The target is a protein from Limosilactobacillus containing a cold-shock domain (CSD), a small fold known for binding single-stranded nucleic acids.

Target sequence: MLKGTVKSFDPDKGWGFVTVPHEGDIFVHYSGIEGHGRRTLQASQTVSLVIVQGQRGPQAAHVRLIKRGI

The binder is a nanobody, and it starts as: QVQLVESGGGSVQAGGSLRLSCAASGYTSSLRMMGWFRQAPGKEREGVAALITRNGNTYYADSVKGRFTVSLDNAKNTVYLQMNSLKPEDTALYYCAASRSLGAFLGYPEIADYWGQGTQVTVSA

The two are predicted to dock like this:
């Protein structure tokens, strides 16, 4: 599991980027966000994630909001 | 800044082969992904093949899997597209693209930060 900070997320398009220290910016699609209901992110949120190999390139998966410092 | 210059396009009969090159210059150490898109007349630009620069992992559109190979020569900062078993439907303007980010590059052209001017590939029946 990696920790990152949401750089941007466009809720209308359903994708954005998470900045991971030493890994740079990682693309996140809403389908990679865990949880129920609306799958969205806001800039500055801290998340946990993994990077998976998708059919069209790598992307964030198992994205979960976490408390700062965890 | 990064500049991308494609070469190697041309005309070939169906079943033939071509190899495209894309020379990258400038601040190329910032690039995380490189790859190829194509656009046929009257169609949207579509992702063809891409790779992650640091580990060489590759990704292909279903329509080209088994026929096209993307590769990178790190010493020359040049990405290649080897195109085998070419079909008329492969006729398109082929663009090199690169990104400072990791992502589903082939499905989201918006991930690309840099684009080449394109090289034409024409495959006749």
């Amino acid at each position: 599991m990696l920790k990152g900070t949401v750089k941007s997320f466009d809720p209308d398009k359903g994708w954005g980027f998470v900045t991971v220290p030493h890994e740079g910016d990682i693309f996140v699609h809403y389908s990679g966000i865990e949880g129920h209901g609306r799958r969205t992110l806001q800039a500055s949120q801290t998340v946990s994630l993994v990077i998976v190999q998708g059919q069209r390139g790598p992307q964030a998966a198992h994205v979960r909001l976490i408390k700062r410092g965890i | 800044q990064v500049q991308l210059v494609e070469s190697g396009g041309g005309s070939v009969q169906a079943g033939g082969s071509l190899r495209l090159s894309c020379a990258a210059s400038g601040y190329t150490s910032s690039l995380r992904m490189m790859g190829w898109f194509r656009q046929a007349p009257g169609k949207e630009r579509e992702g063809v093949a891409a790779l992650i620069t640091r580990n060489g992992n590759t990704y292909y559109a279903d329509s080209v899997k088994g026929r096209f190979t993307v590769s990178l020569d790190n010493a020359k900062n040049t990405v290649y597209l080897q195109m085998n078993s070419l079909k008329p439907e492969d006729t398109a303007l082929y663009y090199c693209a690169a990104s400072r980010s990791l992502g589903a590059f082939l499905g989201y052209p918006e991930i690309a930060d840099y684009w080449g001017q394109g090289t034409q590939v024409t495959v006749s029946a």

The site on the target comprises strand residues Trp15, Phe17, Glu23 to Phe27, His29, Gln53, Gly54 and Gly57 to Gln59, with loop residues His22, Gln55 and Arg56. Numbering runs sequentially along each chain and follows no antibody scheme. All structures and binding changes here are computed predictions, not measurements. Each trial makes a substitution in the parent, the best nanobody so far.

Q: Does S101E, in CDR3, leave the nanobody's predicted affinity intact?

A: No, predicted affinity drops sharply. Ser101 rests against the target's Phe17 and Asp25. Glutamate keeps the Phe17 contact but brings a negative charge close to Asp25, and repulsion probably explains the loss. A new contact between the binder's Tyr108 and the target's His29 does not compensate.

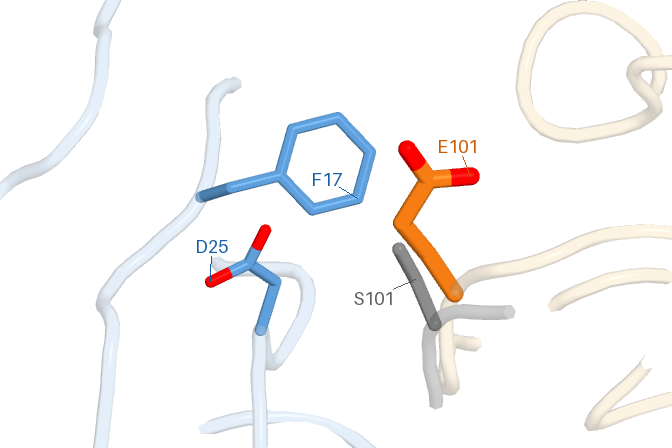
S101E beside the target's Phe17 and Asp25, with the old side chain in gray, the new one in orange and target residues in blue. Only one of the repeated predictions is pictured each time, with dashes for its possible hydrogen bonds; only those that persist from model to model count as bonds in the text.

Q: What happens to predicted binding in the CDR3 variant G103V?

A: It likely goes down a long way. Gly103 forms a backbone hydrogen bond with the target's Pro58, which valine gives up while leaning on Phe27. The binder's Ala104 and Ile111 pick up contacts with the target's Gly57 and Trp15, respectively. These shifts suggest that a branched side chain unsettles the loop.

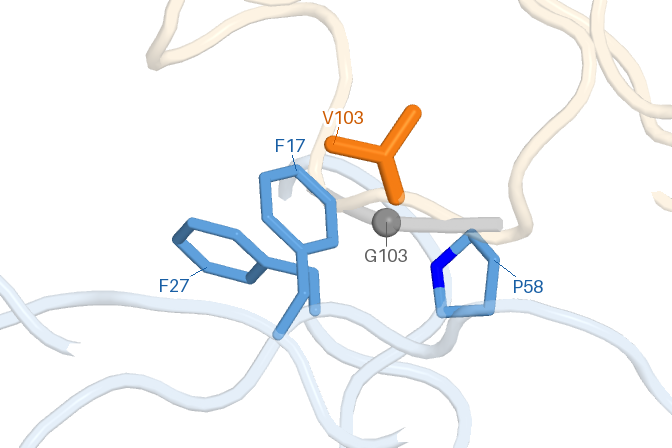
G103V with the target's Phe17, Phe27 and Pro58.

Q: Is Y108L, also in CDR3, expected to leave the target bound more firmly than the parent does?

A: No, much less firmly in the prediction. Tyr108 lies against the target's Trp15 and Phe27, whereas the leucine variant cannot be placed on the target reliably. Leucine is hydrophobic too, so this aromatic patch may need tyrosine's broad, flat ring.

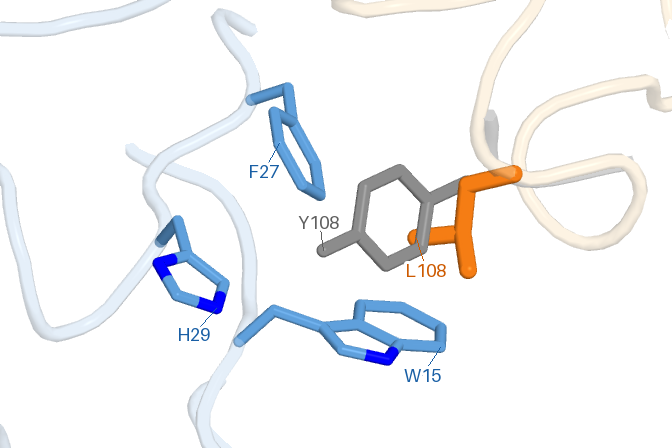
Y108L with the target's Trp15, Phe27 and His29.

Q: Is the CDR2 variant Y59V predicted to be a stronger or weaker binder than the parent?

A: Neither, it is predicted to be about on par. Tyr59 covers the target's Arg56, Gly57 and Pro58, and the shorter valine still reaches Arg56 and Gly57. The ring's contact with Pro58 seems to add little. The parent keeps its tyrosine.

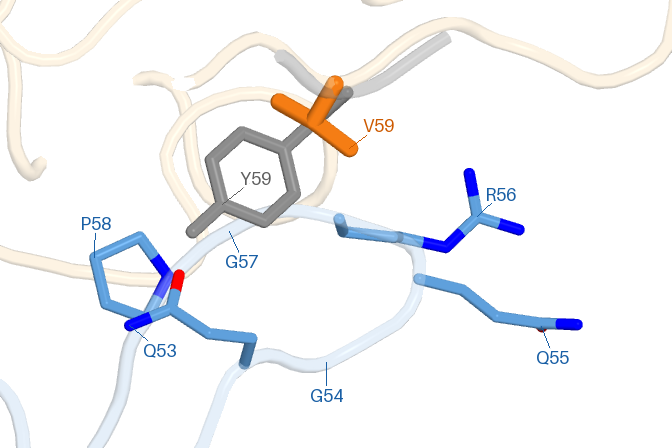
Y59V with the target's stretch from Gln53 to Pro58.

Q: Might G103S, in CDR3, make this nanobody a weaker binder in the prediction?

A: Yes, it is predicted to be weaker, though less so than with valine. Serine preserves glycine's backbone hydrogen bond to the target's Pro58 and adds contact with Phe27, while the binder's Ile111 gains contact with the target's Trp15. These contacts do not explain the decline.

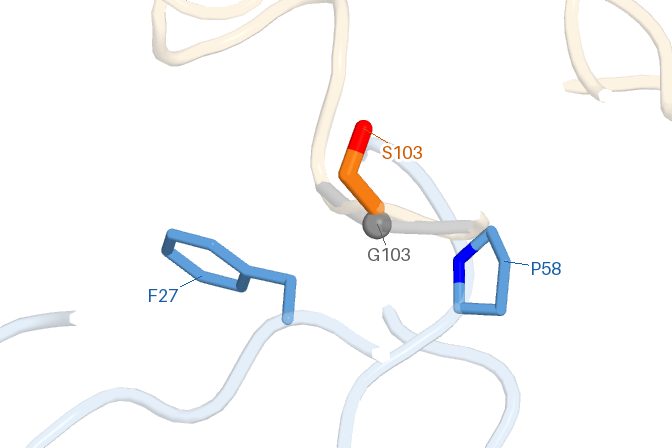
G103S with the target's Phe27 and Pro58.

Q: Is the CDR3 variant F105K likely to gain or lose affinity for the target?

A: It is likely to lose a great deal. Phe105 hydrogen-bonds to the target's Arg56, backbone to backbone, but with lysine the modelled complex becomes uncertain. Lysine could make the same bond, so the cause may be its positive charge near arginine, or the loss of a hydrophobic side chain that supports the loop.

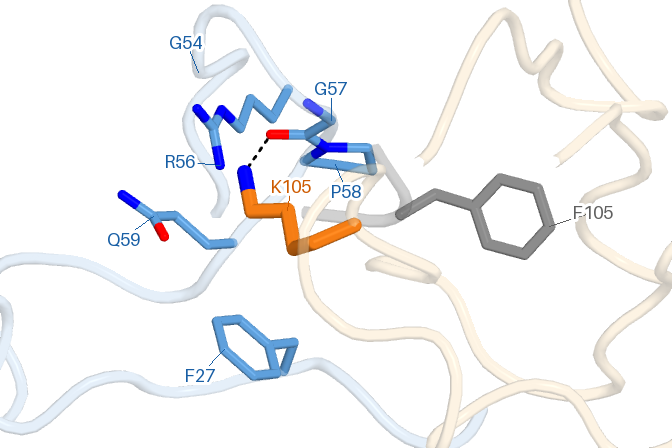
F105K with the target's Phe27, Gly54 and Arg56 to Gln59.

Q: Does predicted affinity survive R32M, in CDR1?

A: Yes, predicted affinity is essentially intact. Arg32 forms a salt bridge with the target's Glu23 and hydrogen-bonds to its backbone, while methionine only grazes that residue. The charge pair appears dispensable, perhaps because water competes for such interactions. With nothing gained, Arg32 stays.

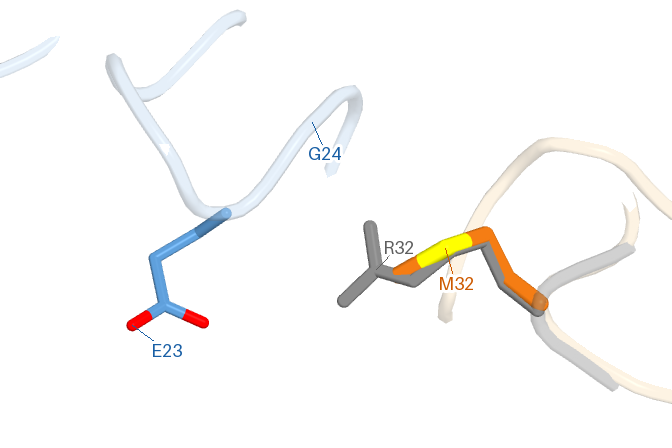
R32M with the target's Glu23 and Gly24.

Q: How is binding expected to change with F105L, in CDR3?

A: It likely goes up. Leucine keeps the backbone hydrogen bond that phenylalanine makes with the target's Arg56, and the binder's Gly103 loses its bond to the target's Pro58. The contacts offer no explanation for the gain, although a smaller hydrophobic side chain may sit more comfortably in the loop. F105L is carried forward in the new parent.

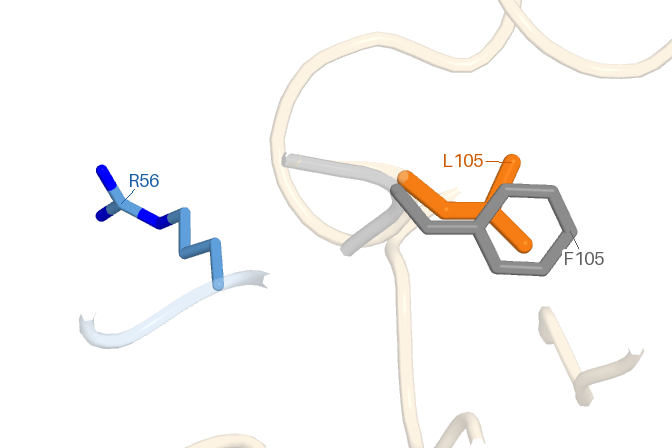
F105L beside the target's Arg56.

Q: Would N57Y, in CDR2, be expected to hold the target more firmly than the parent does?

A: No, about as firmly, by prediction. The binder's Asn57 only brushes the target's Gln53, and tyrosine settles against it. Laying a ring on this flexible polar side chain apparently earns little, and Asn57 remains.

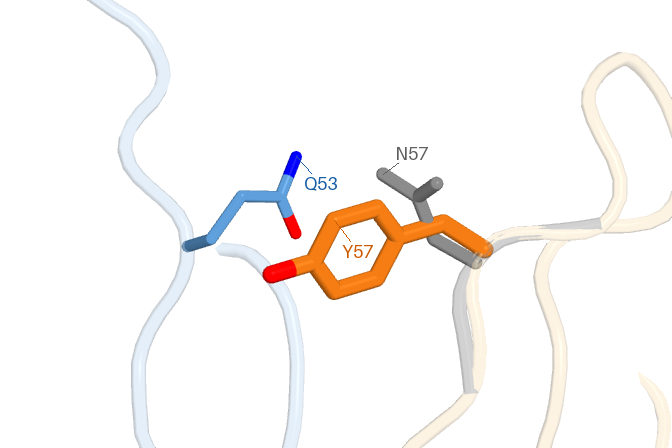
N57Y beside the target's Gln53.

Q: Does the CDR2 variant Y59L come out as a stronger or weaker binder than the parent?

A: Neither, the prediction puts them level. In this parent, Tyr59 hydrogen-bonds to the target's Gln53 as well as covering Arg56, Gly57 and Pro58. Leucine retains only the Gly57 contact, which suggests that the interface depends little on this side chain. The parent is unchanged.

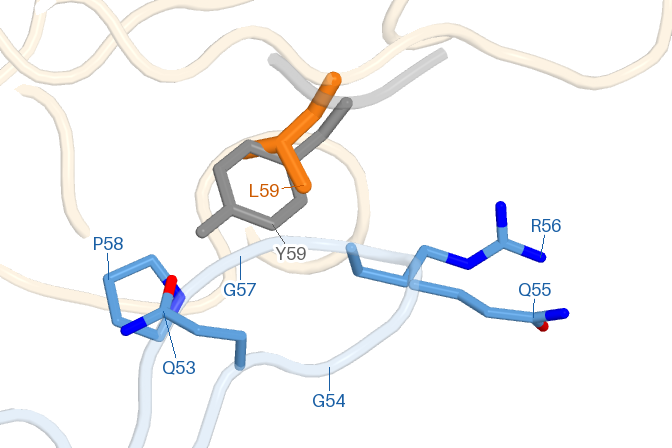
Y59L with the target's residues Gln53 to Pro58.

Q: Is Y59N, at the same position, predicted to make the nanobody a weaker binder?

A: Not weaker, just equivalent in the prediction. Asparagine trades tyrosine's contacts with the target's Gln53, Gly57 and Pro58 for hydrogen bonds to the backbone of Gly54 and Gln55, and it rests on Gln55 and Arg56. The position seems to accept polar and hydrophobic residues alike. Tyr59 is retained.

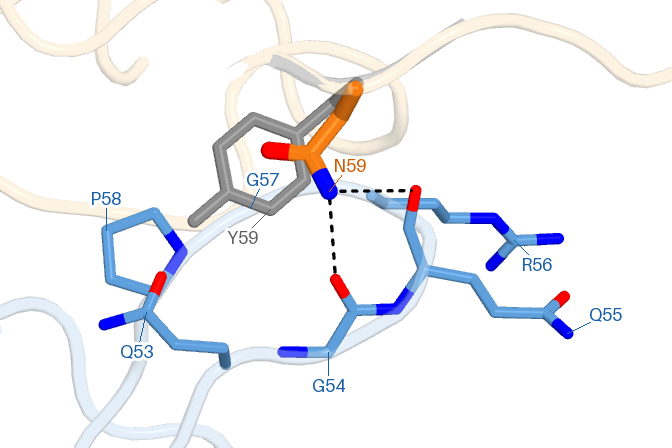
Y59N alongside the target's segment from Gln53 to Pro58.

Q: Should the CDR3 variant G107A be expected to gain or lose affinity?

A: It is likely to lose affinity heavily. Gly107 hardly meets the target's Arg56, while alanine presses against it, so added contact alone cannot account for the result. Glycine can adopt backbone angles that are costly for other residues, and the loop may rely on that here.

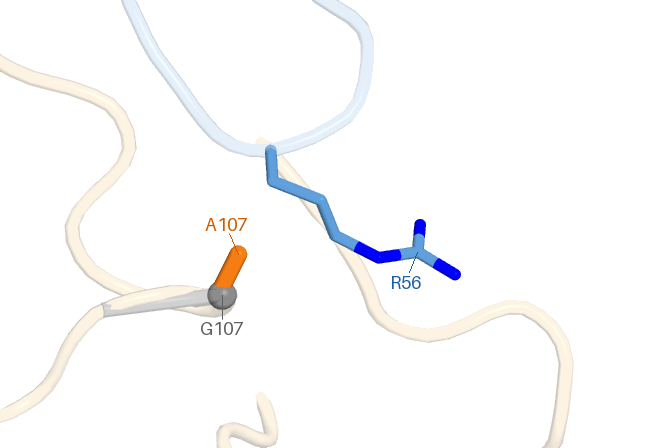
G107A beside the target's Arg56.

Q: Does I52T, in CDR2, leave predicted affinity intact?

A: Predicted affinity actually increases. Threonine sits against the target's Pro58, as isoleucine does, and the binder's Asn57 now hydrogen-bonds to the target's Gln53. The smaller, more polar side chain may let CDR2 settle into a position that allows this bond. I52T joins F105L in the new parent.

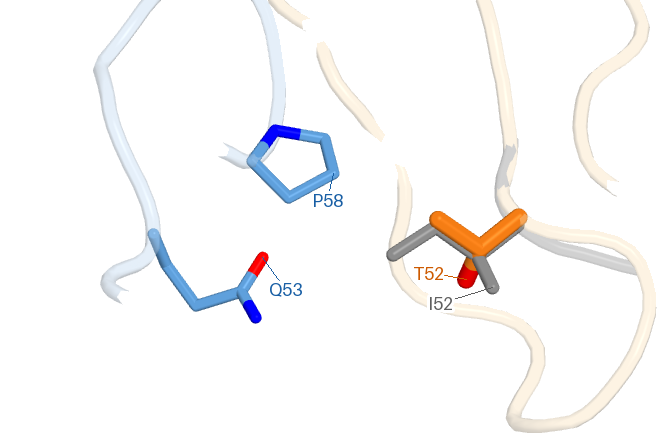
I52T with the target's Gln53 and Pro58.

Q: What happens to predicted binding with L105N, in CDR3?

A: It likely falls steeply. Leu105 has a backbone hydrogen bond with the target's Arg56, which asparagine scarcely reaches. New contacts, from the binder's Arg54 to the backbone of the target's His22 and from its Tyr59 to the target's Gln53, do not make up for the change. Asparagine is close to leucine in size and is uncharged, so this result and the lysine one together suggest that the position needs a hydrophobic side chain.

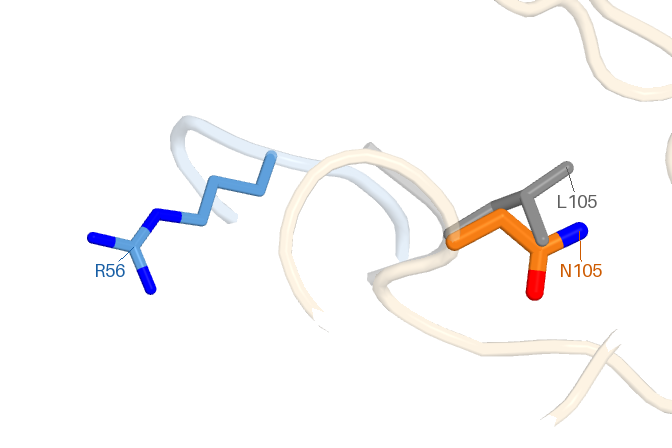
L105N beside the target's Arg56.

Q: Is the target predicted to be bound more firmly with G103D, in CDR3, than with the parent?

A: No, the predicted hold is just as firm. Gly103 now only skims the target's Phe27, Arg56, Gly57 and Pro58, and aspartate rests on Phe27. The binder's Ile111 gains contact with the target's Trp15, while hydrogen bonds from Leu105 to the target's Arg56 and from Tyr108 to its His29 disappear.

The contacts do not show why aspartate is tolerated when serine and valine are not, and those were tried in an earlier parent. Glycine is evidently not the only option, but it stays.

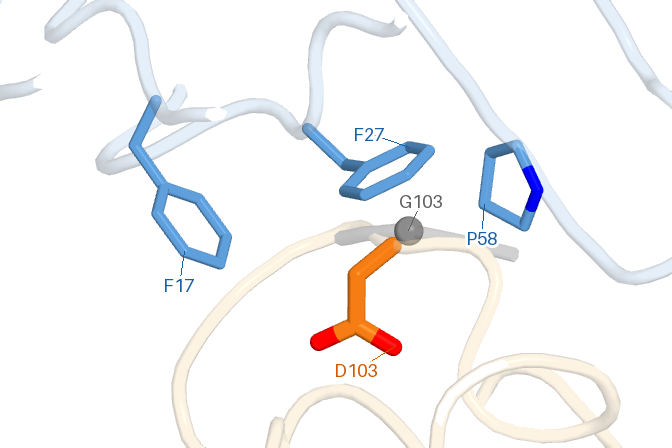
G103D with the target's Phe17, Phe27 and Pro58.

Q: Is the CDR3 variant L102M expected to bind more strongly or more weakly than the parent?

A: More weakly, according to the prediction. Leu102 pairs its backbone with the target's Asp25 and Phe27 and nestles against Ile26 and Pro58. Methionine keeps all of this and also reaches the target's Ile51, so no lost contact explains the drop. Compact, branched leucine may fit this hydrophobic spot better than a longer, more flexible chain.

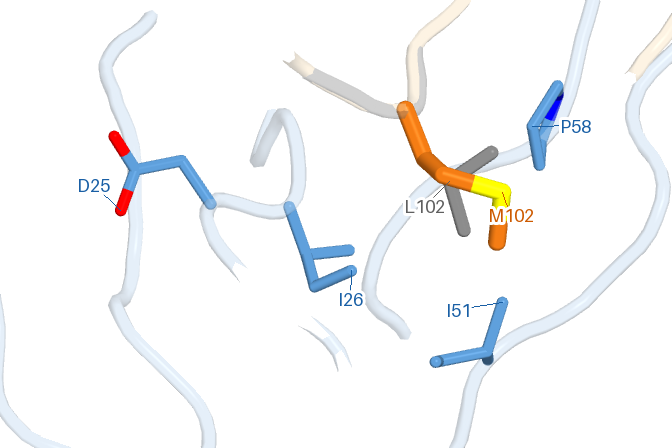
L102M with the target's Asp25, Ile26, Ile51 and Pro58.

Q: Could T52F, in CDR2, make the nanobody a weaker binder in the prediction?

A: Yes, it is predicted to be far weaker. Thr52 touches the target's Pro58, but phenylalanine finds no stable contact with the target. The binder's Arg32 loses its salt bridge and hydrogen bond to the target's Glu23, and Leu102 comes up against the target's Ile51. Since R32M gives up the Glu23 interactions at little cost, the likelier cause is a ring too bulky for the space, which shifts the nanobody.

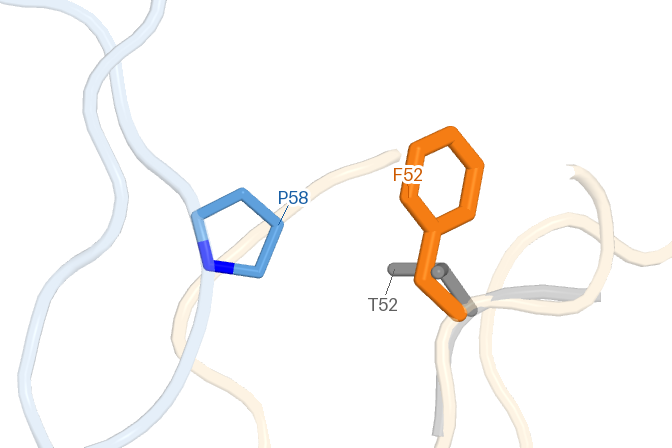
T52F beside the target's Pro58.

Q: Is a gain or a loss of affinity likely for the CDR3 variant G107V?

A: A loss is likely. Valine leans on the target's Arg56, which glycine only grazes. The binder's Leu105 and Leu106 lose their backbone hydrogen bonds to Arg56, and Ala104 comes away from the target's Phe27. Alanine costs even more in an earlier parent, so the loss of glycine's backbone freedom is a more plausible cause than bulk alone.

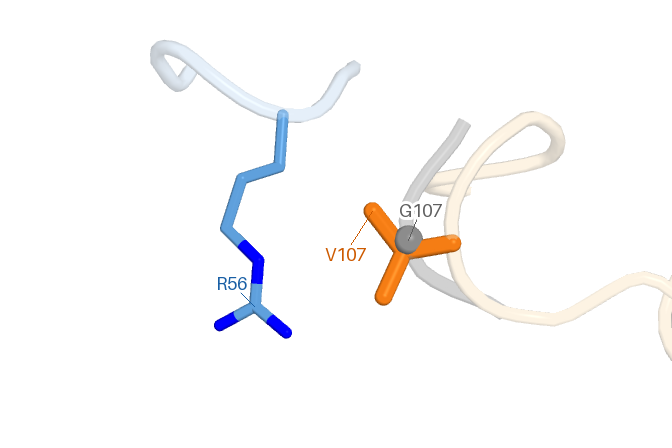
G107V beside the target's Arg56.

The best design carries I52T and F105L. It is predicted to bind better than the starting nanobody, and its interface is modelled with confidence.

Final sequence: QVQLVESGGGSVQAGGSLRLSCAASGYTSSLRMMGWFRQAPGKEREGVAALTTRNGNTYYADSVKGRFTVSLDNAKNTVYLQMNSLKPEDTALYYCAASRSLGALLGYPEIADYWGQGTQVTVSA

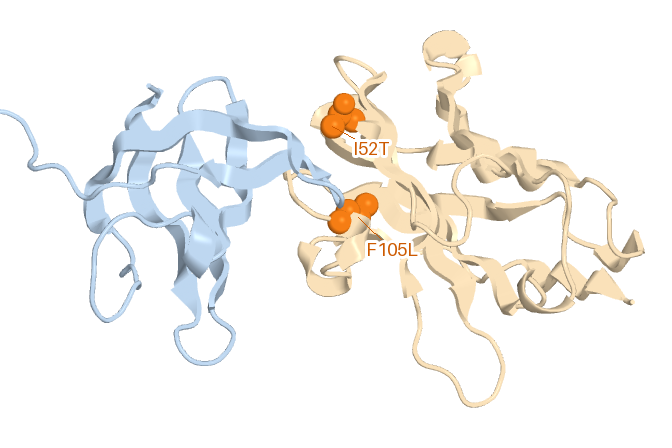
The whole final complex, with the target in pale blue, the binder in pale orange and the side chains that differ from the start as orange spheres.

For this target, the predictions favor an interface carried by CDR3, which pairs backbone to backbone through Leu102 with the target's Asp25 and Phe27, through Ala104 with Pro58, and through Leu105 and Leu106 with Arg56. They favor leucine at binder position 102, a hydrophobic residue at 105 (leucine ahead of phenylalanine) and glycine at 107. Tyrosine at 108 suits the target's aromatic patch of Trp15, Phe17 and Phe27, which the binder's Glu110 and Ile111 also help cover. Small, neutral serine suits 101, and glycine remains a sound choice at 103, although aspartate matches it in the later parent.

In CDR2, the predictions favor compact threonine at 52, against the target's Pro58. Binder positions 32, 57 and 59 accept the substitutions tried with little change. The choices to avoid are glutamate at 101 beside the target's Asp25, methionine at 102, valine or serine at 103, charged or polar residues at 105, a side chain at 107, leucine in place of the ring at 108, and a bulky ring at 52.